User: Which surface of this Terrabacteria group intracellular protease/amidase does the minibinder cover?

Target: MKHRRYCFLPGADNWKDPMNGPIIEKAKQLLNAGGNVAAICGATLALGDAGLLDDRQHTSNSLEYLNLFSPSYKGAARYKNEKIVTDGNLITTGSAGAIELAREVIALLGLFAEETLEAWYNYFTSGDPKYFYAMMETLQDSNS

Starting binder: HLSPNEMTRRGFRALVRLLSPGREVRVTELPNGEIRYEFDVRKYTVTYTVMPNDVFYLEIEER

Backbone model:
Amino acid sequence: MKHRRYCFLPGADNWKDPMNGPIIEKAKQLLNAGGNVAAICGATLALGDAGLLDDRQHTSNSLEYLNLFSPSYKGAARYKNEKIVTDGNLITTGSAGAIELAREVIALLGLFAEETLEAWYNYFTSGDPKYFYAMMETLQDSNS
Amino acid sequence: HLSPNEMTRRGFRALVRLLSPGREVRVTELPNGEIRYEFDVRKYTVTYTVMPNDVFYLEIEER
């Protein structure tokens, strides 16, 4: 009931740097305690090397990406070729799912009304500035 | 040039910058060179940690 903790690991080229080991250990402990972990792109390589993908459904940029760059990865049987995969308290994405993950964070934090969040999402998926202005209009109206 | 990893980093960095304006940001610099930026958003505490190697990650905890 008190499992409202989240760890979000964005992409980086150097997640396998030993300096990041404590971050991955924190994510492992959080998952085991029923907390939520989300990882994207290069962060999924570090999860793969740590054995955290072996028994959970997951995705990444591709299965080949994990096989080539995550040498301890043994999770191929549970790999799903989808933009975003949720298995219980683990969410994984390739780089193509980044904006969907950001949407989840915004929704979690309750920052936007539903219509504002949809305008934000449309802006970031299309680049059309009319959605940016629509988003700002709904924010000011709801906050006044 | 933008690698897939750099594109996702920029997306998360933009999200954090959307969250921080007008909020009291508590900054902790750790001996190992980590910098933690902590701020409150509604019922949550958000911690944005930047490692010396420029990896960063976000933690969210309900108060």

Model: It covers the target's edge strand, Arg5 to Leu9, the following loop and the flanking helices. The binder's fourth strand pairs with that edge, while its helix lies against a largely hydrophobic face. All structures and binding outcomes here are predictions, with no laboratory measurements behind them.

User: Binder Asn5, in the helix, hydrogen-bonds to target Asp13 and the Ala12 and Gly42 backbones. Ile60, in the fourth strand, touches target Tyr6, Phe8, Leu108 and Leu109. Do Asn5Asp and Ile60Leu weaken binding?

Model: No, predicted binding looks unaffected, so the start remains the current lead. Asp5 keeps the backbone bonds but loses Asp13, while Leu60 preserves isoleucine's contacts.

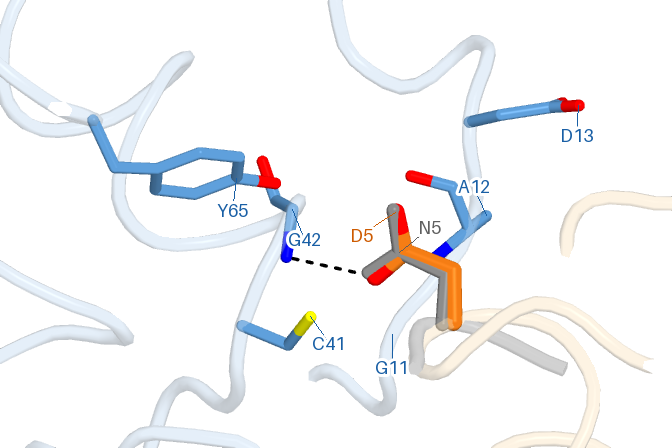
Asn5Asp near target Ala12, Asp13 and Gly42, with the old side chain gray, the new orange and target residues blue. Only one of the repeated predictions is pictured each time, with dashes for its possible hydrogen bonds; the text goes by what most predictions agree on, which may be fewer bonds.

User: The binder's helical Leu15 rests on target Ala102, Val105 and Ile106. Estimate whether Leu15Ile with Asn5Thr improves, impairs or maintains binding.

Model: Likely maintains, in the model, and neither is kept. Ile15 covers the same patch. Thr5 only touches target Ala12, and why its lost hydrogen bonds cost so little is unclear.

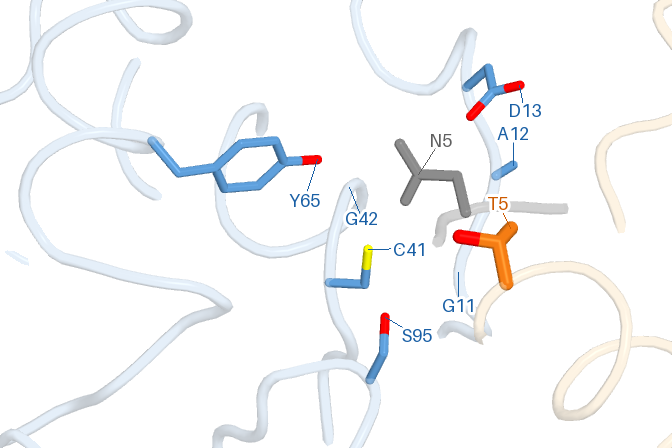
Asn5Thr near target Ala12, Asp13 and Gly42.

User: In the binder's loops, Arg42 bonds to target Gly110's backbone, and Asn53 to Asn14, Asp17 and Asn20. Is the Arg42Tyr, Asn53Asp variant predicted to be the better binder?

Model: No, predicted comparable, so the lead stands. Tyr42 only grazes the target. Asp53 still bonds to target Asn14 and Asn20, perhaps offsetting its like charge beside Asp17.

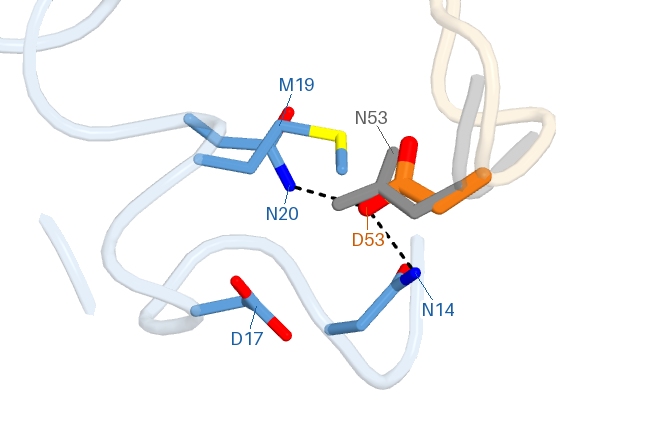
Asn53Asp near target Asn14, Asp17 and Asn20.

User: Binder Glu59, in the fourth strand, forms a salt bridge with target Lys26. Tell me what Glu59Asp does to affinity.

Model: It leaves predicted affinity unchanged and is dropped. The shorter acid still reaches Lys26, which probably explains the tie.

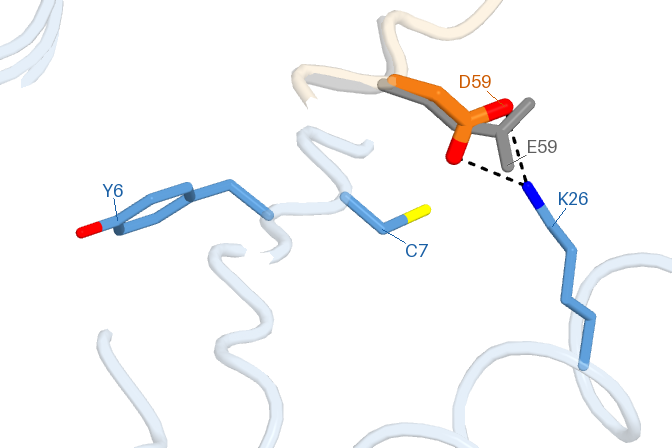
Glu59Asp near target Tyr6, Cys7 and Lys26.

User: On the same strand, Phe56 lies against target Pro10. Does Phe56Ser weaken binding?

Model: No, it strengthens predicted binding and becomes the current lead. Ser56 merely brushes target Pro10 and Trp15, while binder Phe12 gains target Leu9. Removing the ring may let the binder settle, though the contacts don't establish that.

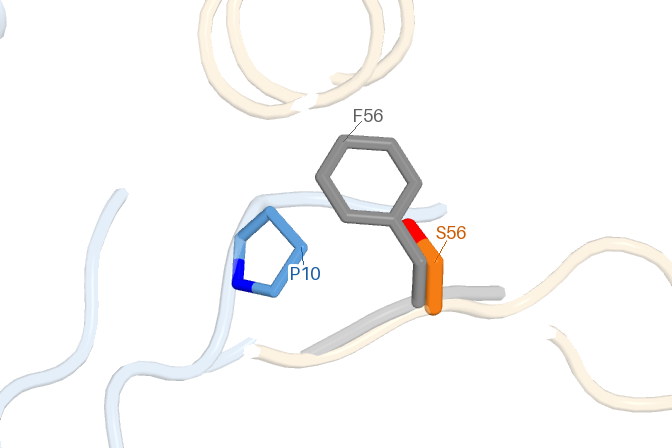
Phe56Ser beside target Pro10.

User: The binder's helical Pro4 skims target Cys41 and Ser95, and Val41, in its second strand, touches target Leu109. Estimate the effect of Pro4Glu with Val41Ile.

Model: They likely maintain binding, as modelled, and aren't retained. Glu4 hydrogen-bonds to target Asn61 and Ser95, and Ile41 shifts to Leu111. The new bonds may only replace ones to water.

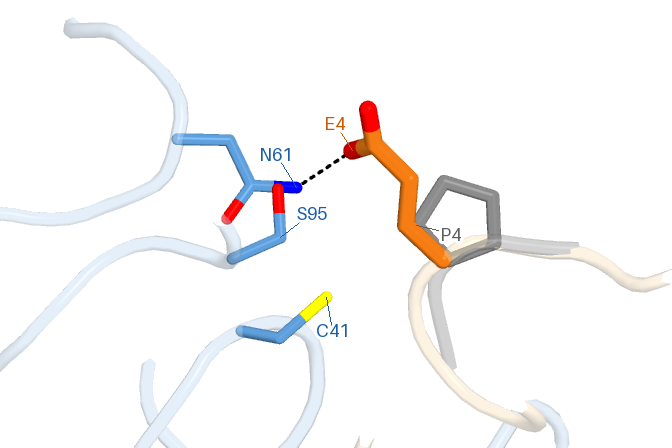
Pro4Glu near target Cys41, Asn61 and Ser95.

User: Binder Leu19, in the helix, meets target Leu109 and Leu111. Is Leu19Ile predicted to bind better?

Model: No, predicted comparable, and Leu19 stays. Isoleucine reaches both leucines, suggesting either shape suits this patch.

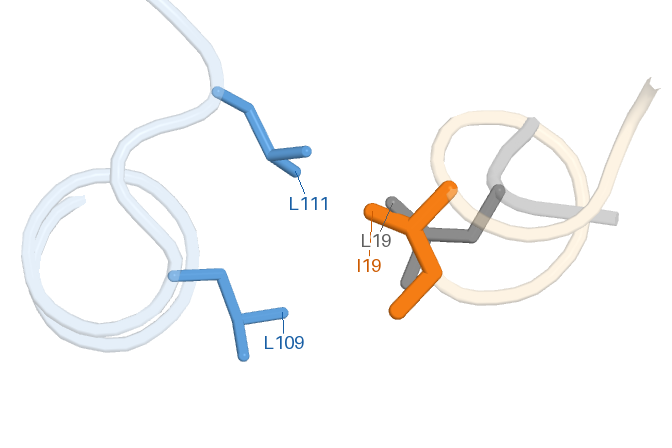
Leu19Ile beside target Leu109 and Leu111.

User: Binder Ser56 hardly reaches target Pro10 and Trp15. What does Ser56Leu do to affinity?

Model: It leaves computed affinity unchanged, so serine stays. Leucine restores packing on Pro10, but that contact apparently adds little.

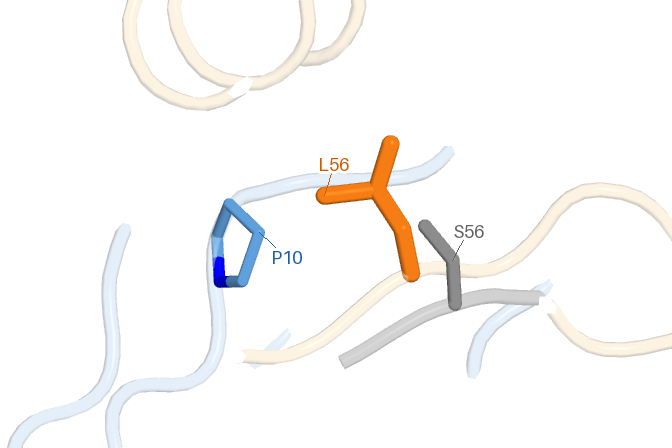
Ser56Leu beside target Pro10.

User: Next along the strand, Tyr57 touches target Leu9 and Ile23 and hydrogen-bonds to Lys26. Does Tyr57Thr weaken binding?

Model: No, modelled binding looks unaffected, and the lead holds. Threonine keeps both hydrophobic contacts, so the lost Lys26 bond seems dispensable.

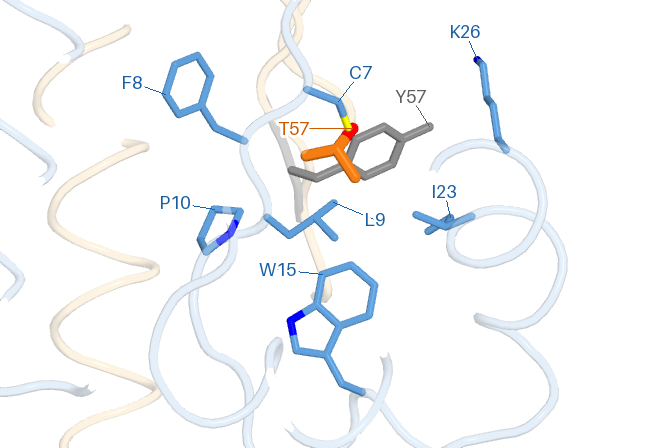
Tyr57Thr near target Leu9, Ile23 and Lys26.

User: Tyr44, in the binder's third strand, rests on target Leu108 and Leu109 and bonds to Leu108's backbone. Estimate how Tyr44Trp affects binding.

Model: Likely improves, by prediction, and this is now the current lead. Tryptophan keeps those interactions and adds target Arg4 and Tyr6. Its larger ring probably helps by spanning the target's helix end and edge strand.

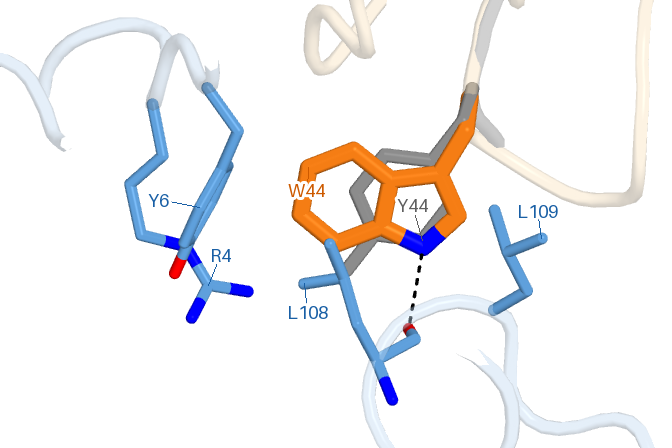
Tyr44Trp among target Arg4, Tyr6, Leu108 and Leu109.

User: Back at binder Ser56, in faint contact with target Pro10 and Trp15, is Ser56Lys predicted to be better?

Model: No, predicted worse, and it is discarded. Lysine makes equally faint contact, while binder Phe12 loses target Leu9, Ile40 and Leu101. A long, charged side chain may disturb the nearby hydrophobic packing.

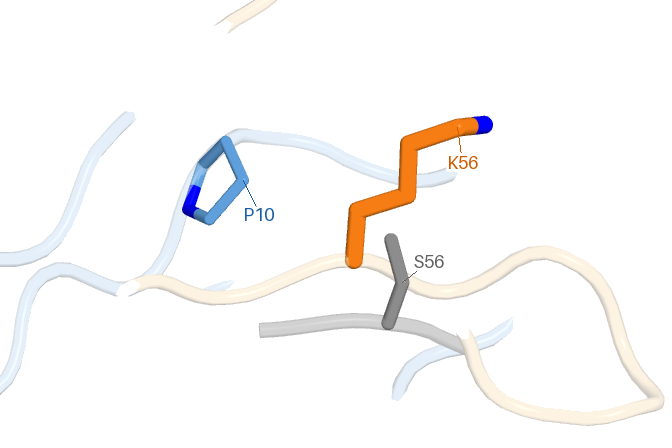
Ser56Lys beside target Pro10.

User: The binder's helical Phe12 nestles among target Phe8, Leu9, Pro10, Ile40 and Leu101. Met51, in the third strand, touches target Met19 and Ile23. Tell me what Phe12Asn with Met51Val does to affinity.

Model: The pair lowers predicted affinity sharply and is rejected. Asn12 has no lasting target contact, and Val51 scarcely reaches methionine's partners. Emptying the hydrophobic pocket is a plausible cause, but the two effects can't be separated.

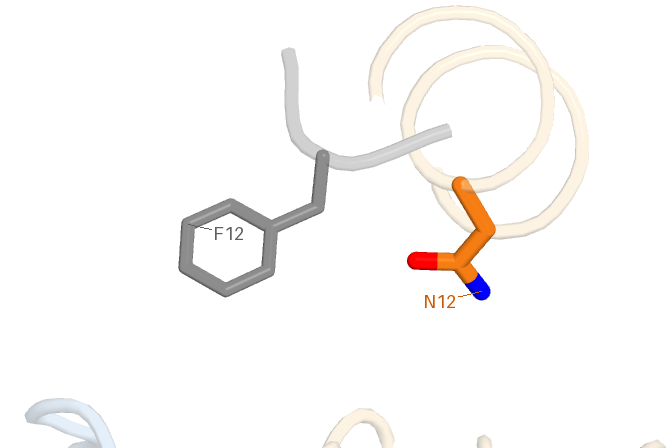
Phe12Asn, with the old binder overlaid on the new pose.

User: Binder Leu19 touches target Leu109 and Leu111, and binder Val41 touches Leu109. Do Leu19Trp and Val41Met weaken binding?

Model: Yes, they are predicted to, so neither is kept. Both retain their partners and Trp19 adds target Val105, but binder Leu15 loses Val105 and Phe12 loses Ile40. The combined bulk may displace the helix.

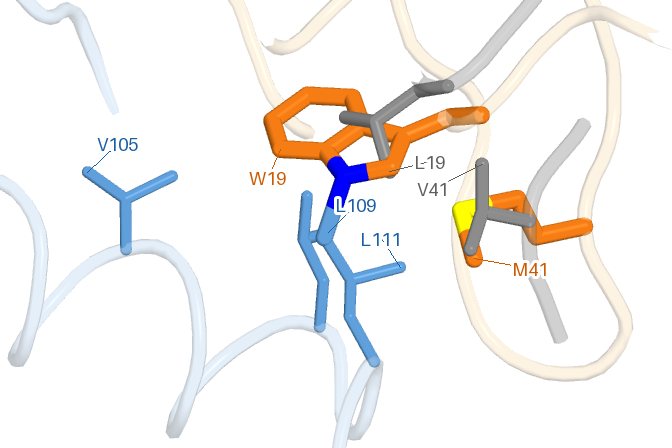
Leu19Trp and Val41Met near target Val105, Leu109 and Leu111.

User: Ser3, just before the binder's helix, grazes target Asp13, and Gly11, within it, has no consistent contact. Estimate the effect of Ser3Thr with Gly11Leu.

Model: They likely improve binding, the model says, and both enter the current lead. Thr3 hydrogen-bonds to Asp13, Leu11 covers target Ala98, Ile99 and Ala102, and binder Asn5 gains a bond to target Tyr65. Leucine fills bare hydrophobic surface and favors a helix more than glycine does, but either mutation could supply the gain.

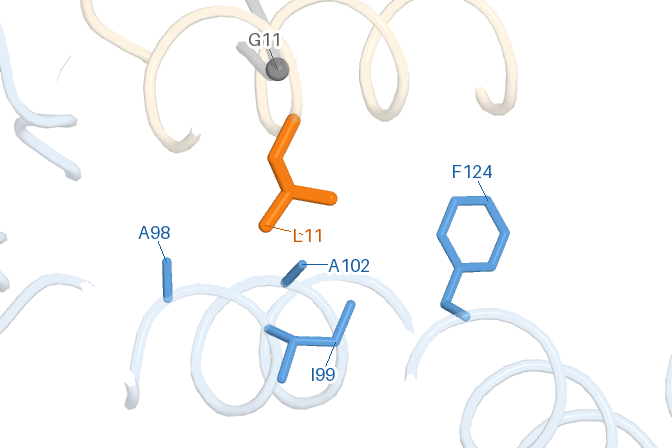
Gly11Leu near target Ala98, Ile99 and Ala102.

User: In this lead, binder Leu19 still meets target Leu109 and Leu111. Is Leu19Ile predicted to be better here?

Model: No, predicted comparable again, and it isn't adopted. Both contacts persist, consistent with a tolerant site for similarly sized side chains.

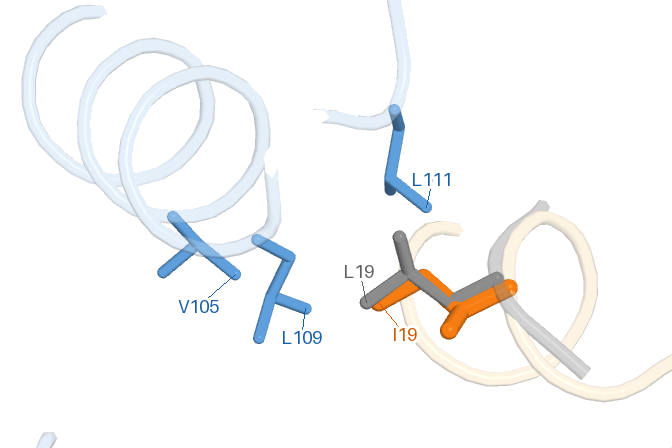
Leu19Ile near target Val105, Leu109 and Leu111.

User: Binder Leu11 covers target Ala98, Ile99 and Ala102, while Val55, in the fourth strand, touches Asn14, Trp15 and Asn20. What do Leu11Val and Val55Leu do to affinity?

Model: They lower predicted affinity, so the lead stands. Val11 only skims the alanines, Leu55 trades target Asn14 for Ala12, and binder Thr3 loses its Asp13 bond. Short reach at 11 or altered fit at 55 could be responsible.

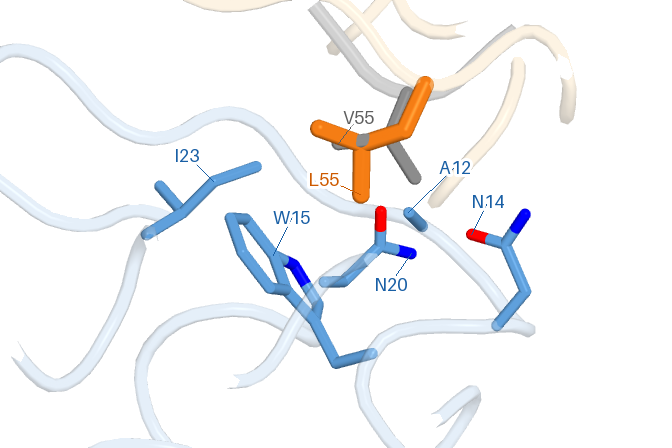
Val55Leu near target Ala12, Asn14, Trp15 and Asn20.

User: With binder Val55 against target Asn14, Trp15 and Asn20, does Val55Ala alone weaken binding?

Model: Yes, greatly in the prediction, and valine stays. Alanine retains only Trp15, and the binder's Thr3 and Asn5 lose their bonds to target Asp13 and Tyr65, respectively. Valine probably braces the target loop that the helix also grips.

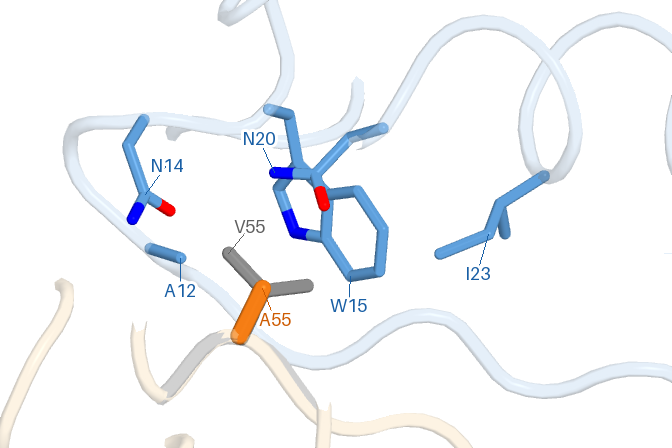
Val55Ala near target Asn14, Trp15 and Asn20.

User: Binder Asn5 now bonds to target Asp13 and Tyr65, plus the Ala12 and Gly42 backbones. Estimate the effect of Asn5Asp alone.

Model: It likely impairs binding severely, as computed, and is rejected. Asp5 keeps the backbone bonds but loses Asp13 and Tyr65, and binder Thr3 also releases Asp13. Aspartate cannot donate as asparagine does, and may repel Asp13. It was tolerated alongside Ile60Leu in the first step, perhaps because this fuller network hadn't formed.

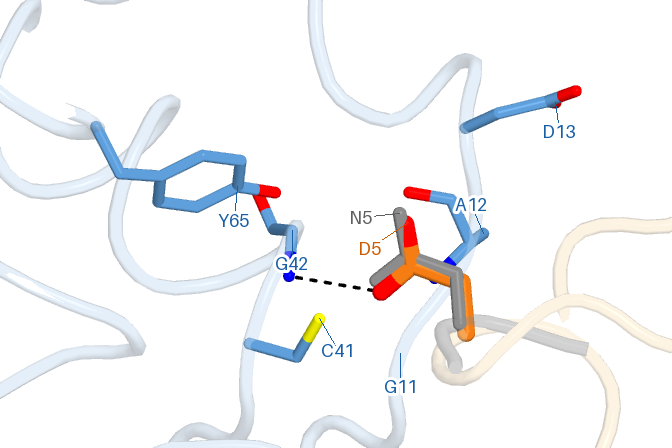
Asn5Asp near target Ala12, Asp13, Gly42 and Tyr65.

User: Binder Leu11 lies on target Ala98, Ile99 and Ala102, and the terminal Arg63 brushes target His3. Is the Leu11Tyr, Arg63Gln variant predicted to be better?

Model: No, predicted far worse, and both are dropped. Tyr11 misses Ile99, Gln63 makes no stable contact, and binder Thr8 and Leu15 lose target Ala98 and Ala102, respectively. The ring may wedge the helices apart, though its effect isn't isolated.

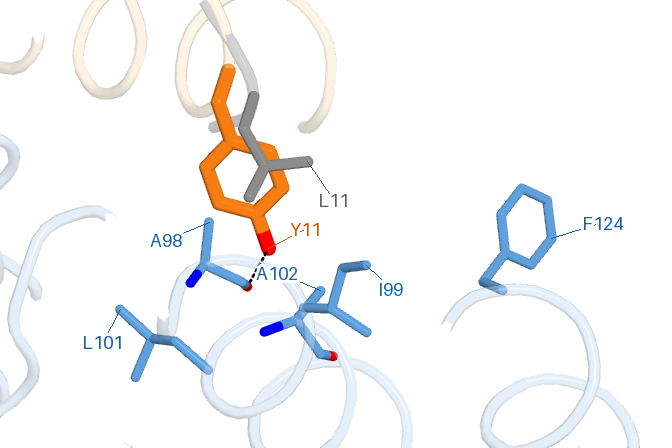
Leu11Tyr near target Ala98, Ile99 and Ala102.

User: Which design comes out best overall?

Model: The one carrying Ser3Thr, Gly11Leu, Tyr44Trp and Phe56Ser. It is predicted to bind far better than the start, with a confidently modelled interface.

Final binder: HLTPNEMTRRLFRALVRLLSPGREVRVTELPNGEIRYEFDVRKWTVTYTVMPNDVSYLEIEER

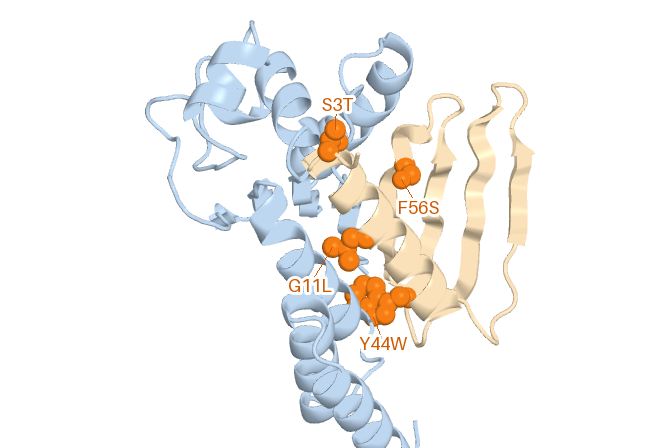
The final complex, with the target pale blue, the binder pale orange and side chains that differ from the start as orange spheres.

User: What does this target want from a binder?

Model: The predictions favor a strand paired with the target's edge through binder positions 58, 60 and 62, alongside a helix with a hydrophobic face. That face has leucine at 11, phenylalanine at 12, and leucine or isoleucine at 15 and 19, although the evidence for 11 and 12 comes from paired mutations.

Elsewhere on the binder, they favor tryptophan at 44, valine at 55 against target Trp15, and serine or leucine at 56. Thr3 and Asn5 supply neutral hydrogen-bond donors to target Asp13, and either acid at 59 can meet target Lys26.

They disfavor alanine at 55, lysine or phenylalanine at 56, and aspartate at 5 once the network around Asp13 has formed. The paired mutations also caution against valine or tyrosine at 11, a small polar residue at 12, and added bulk at 19 and 41 together.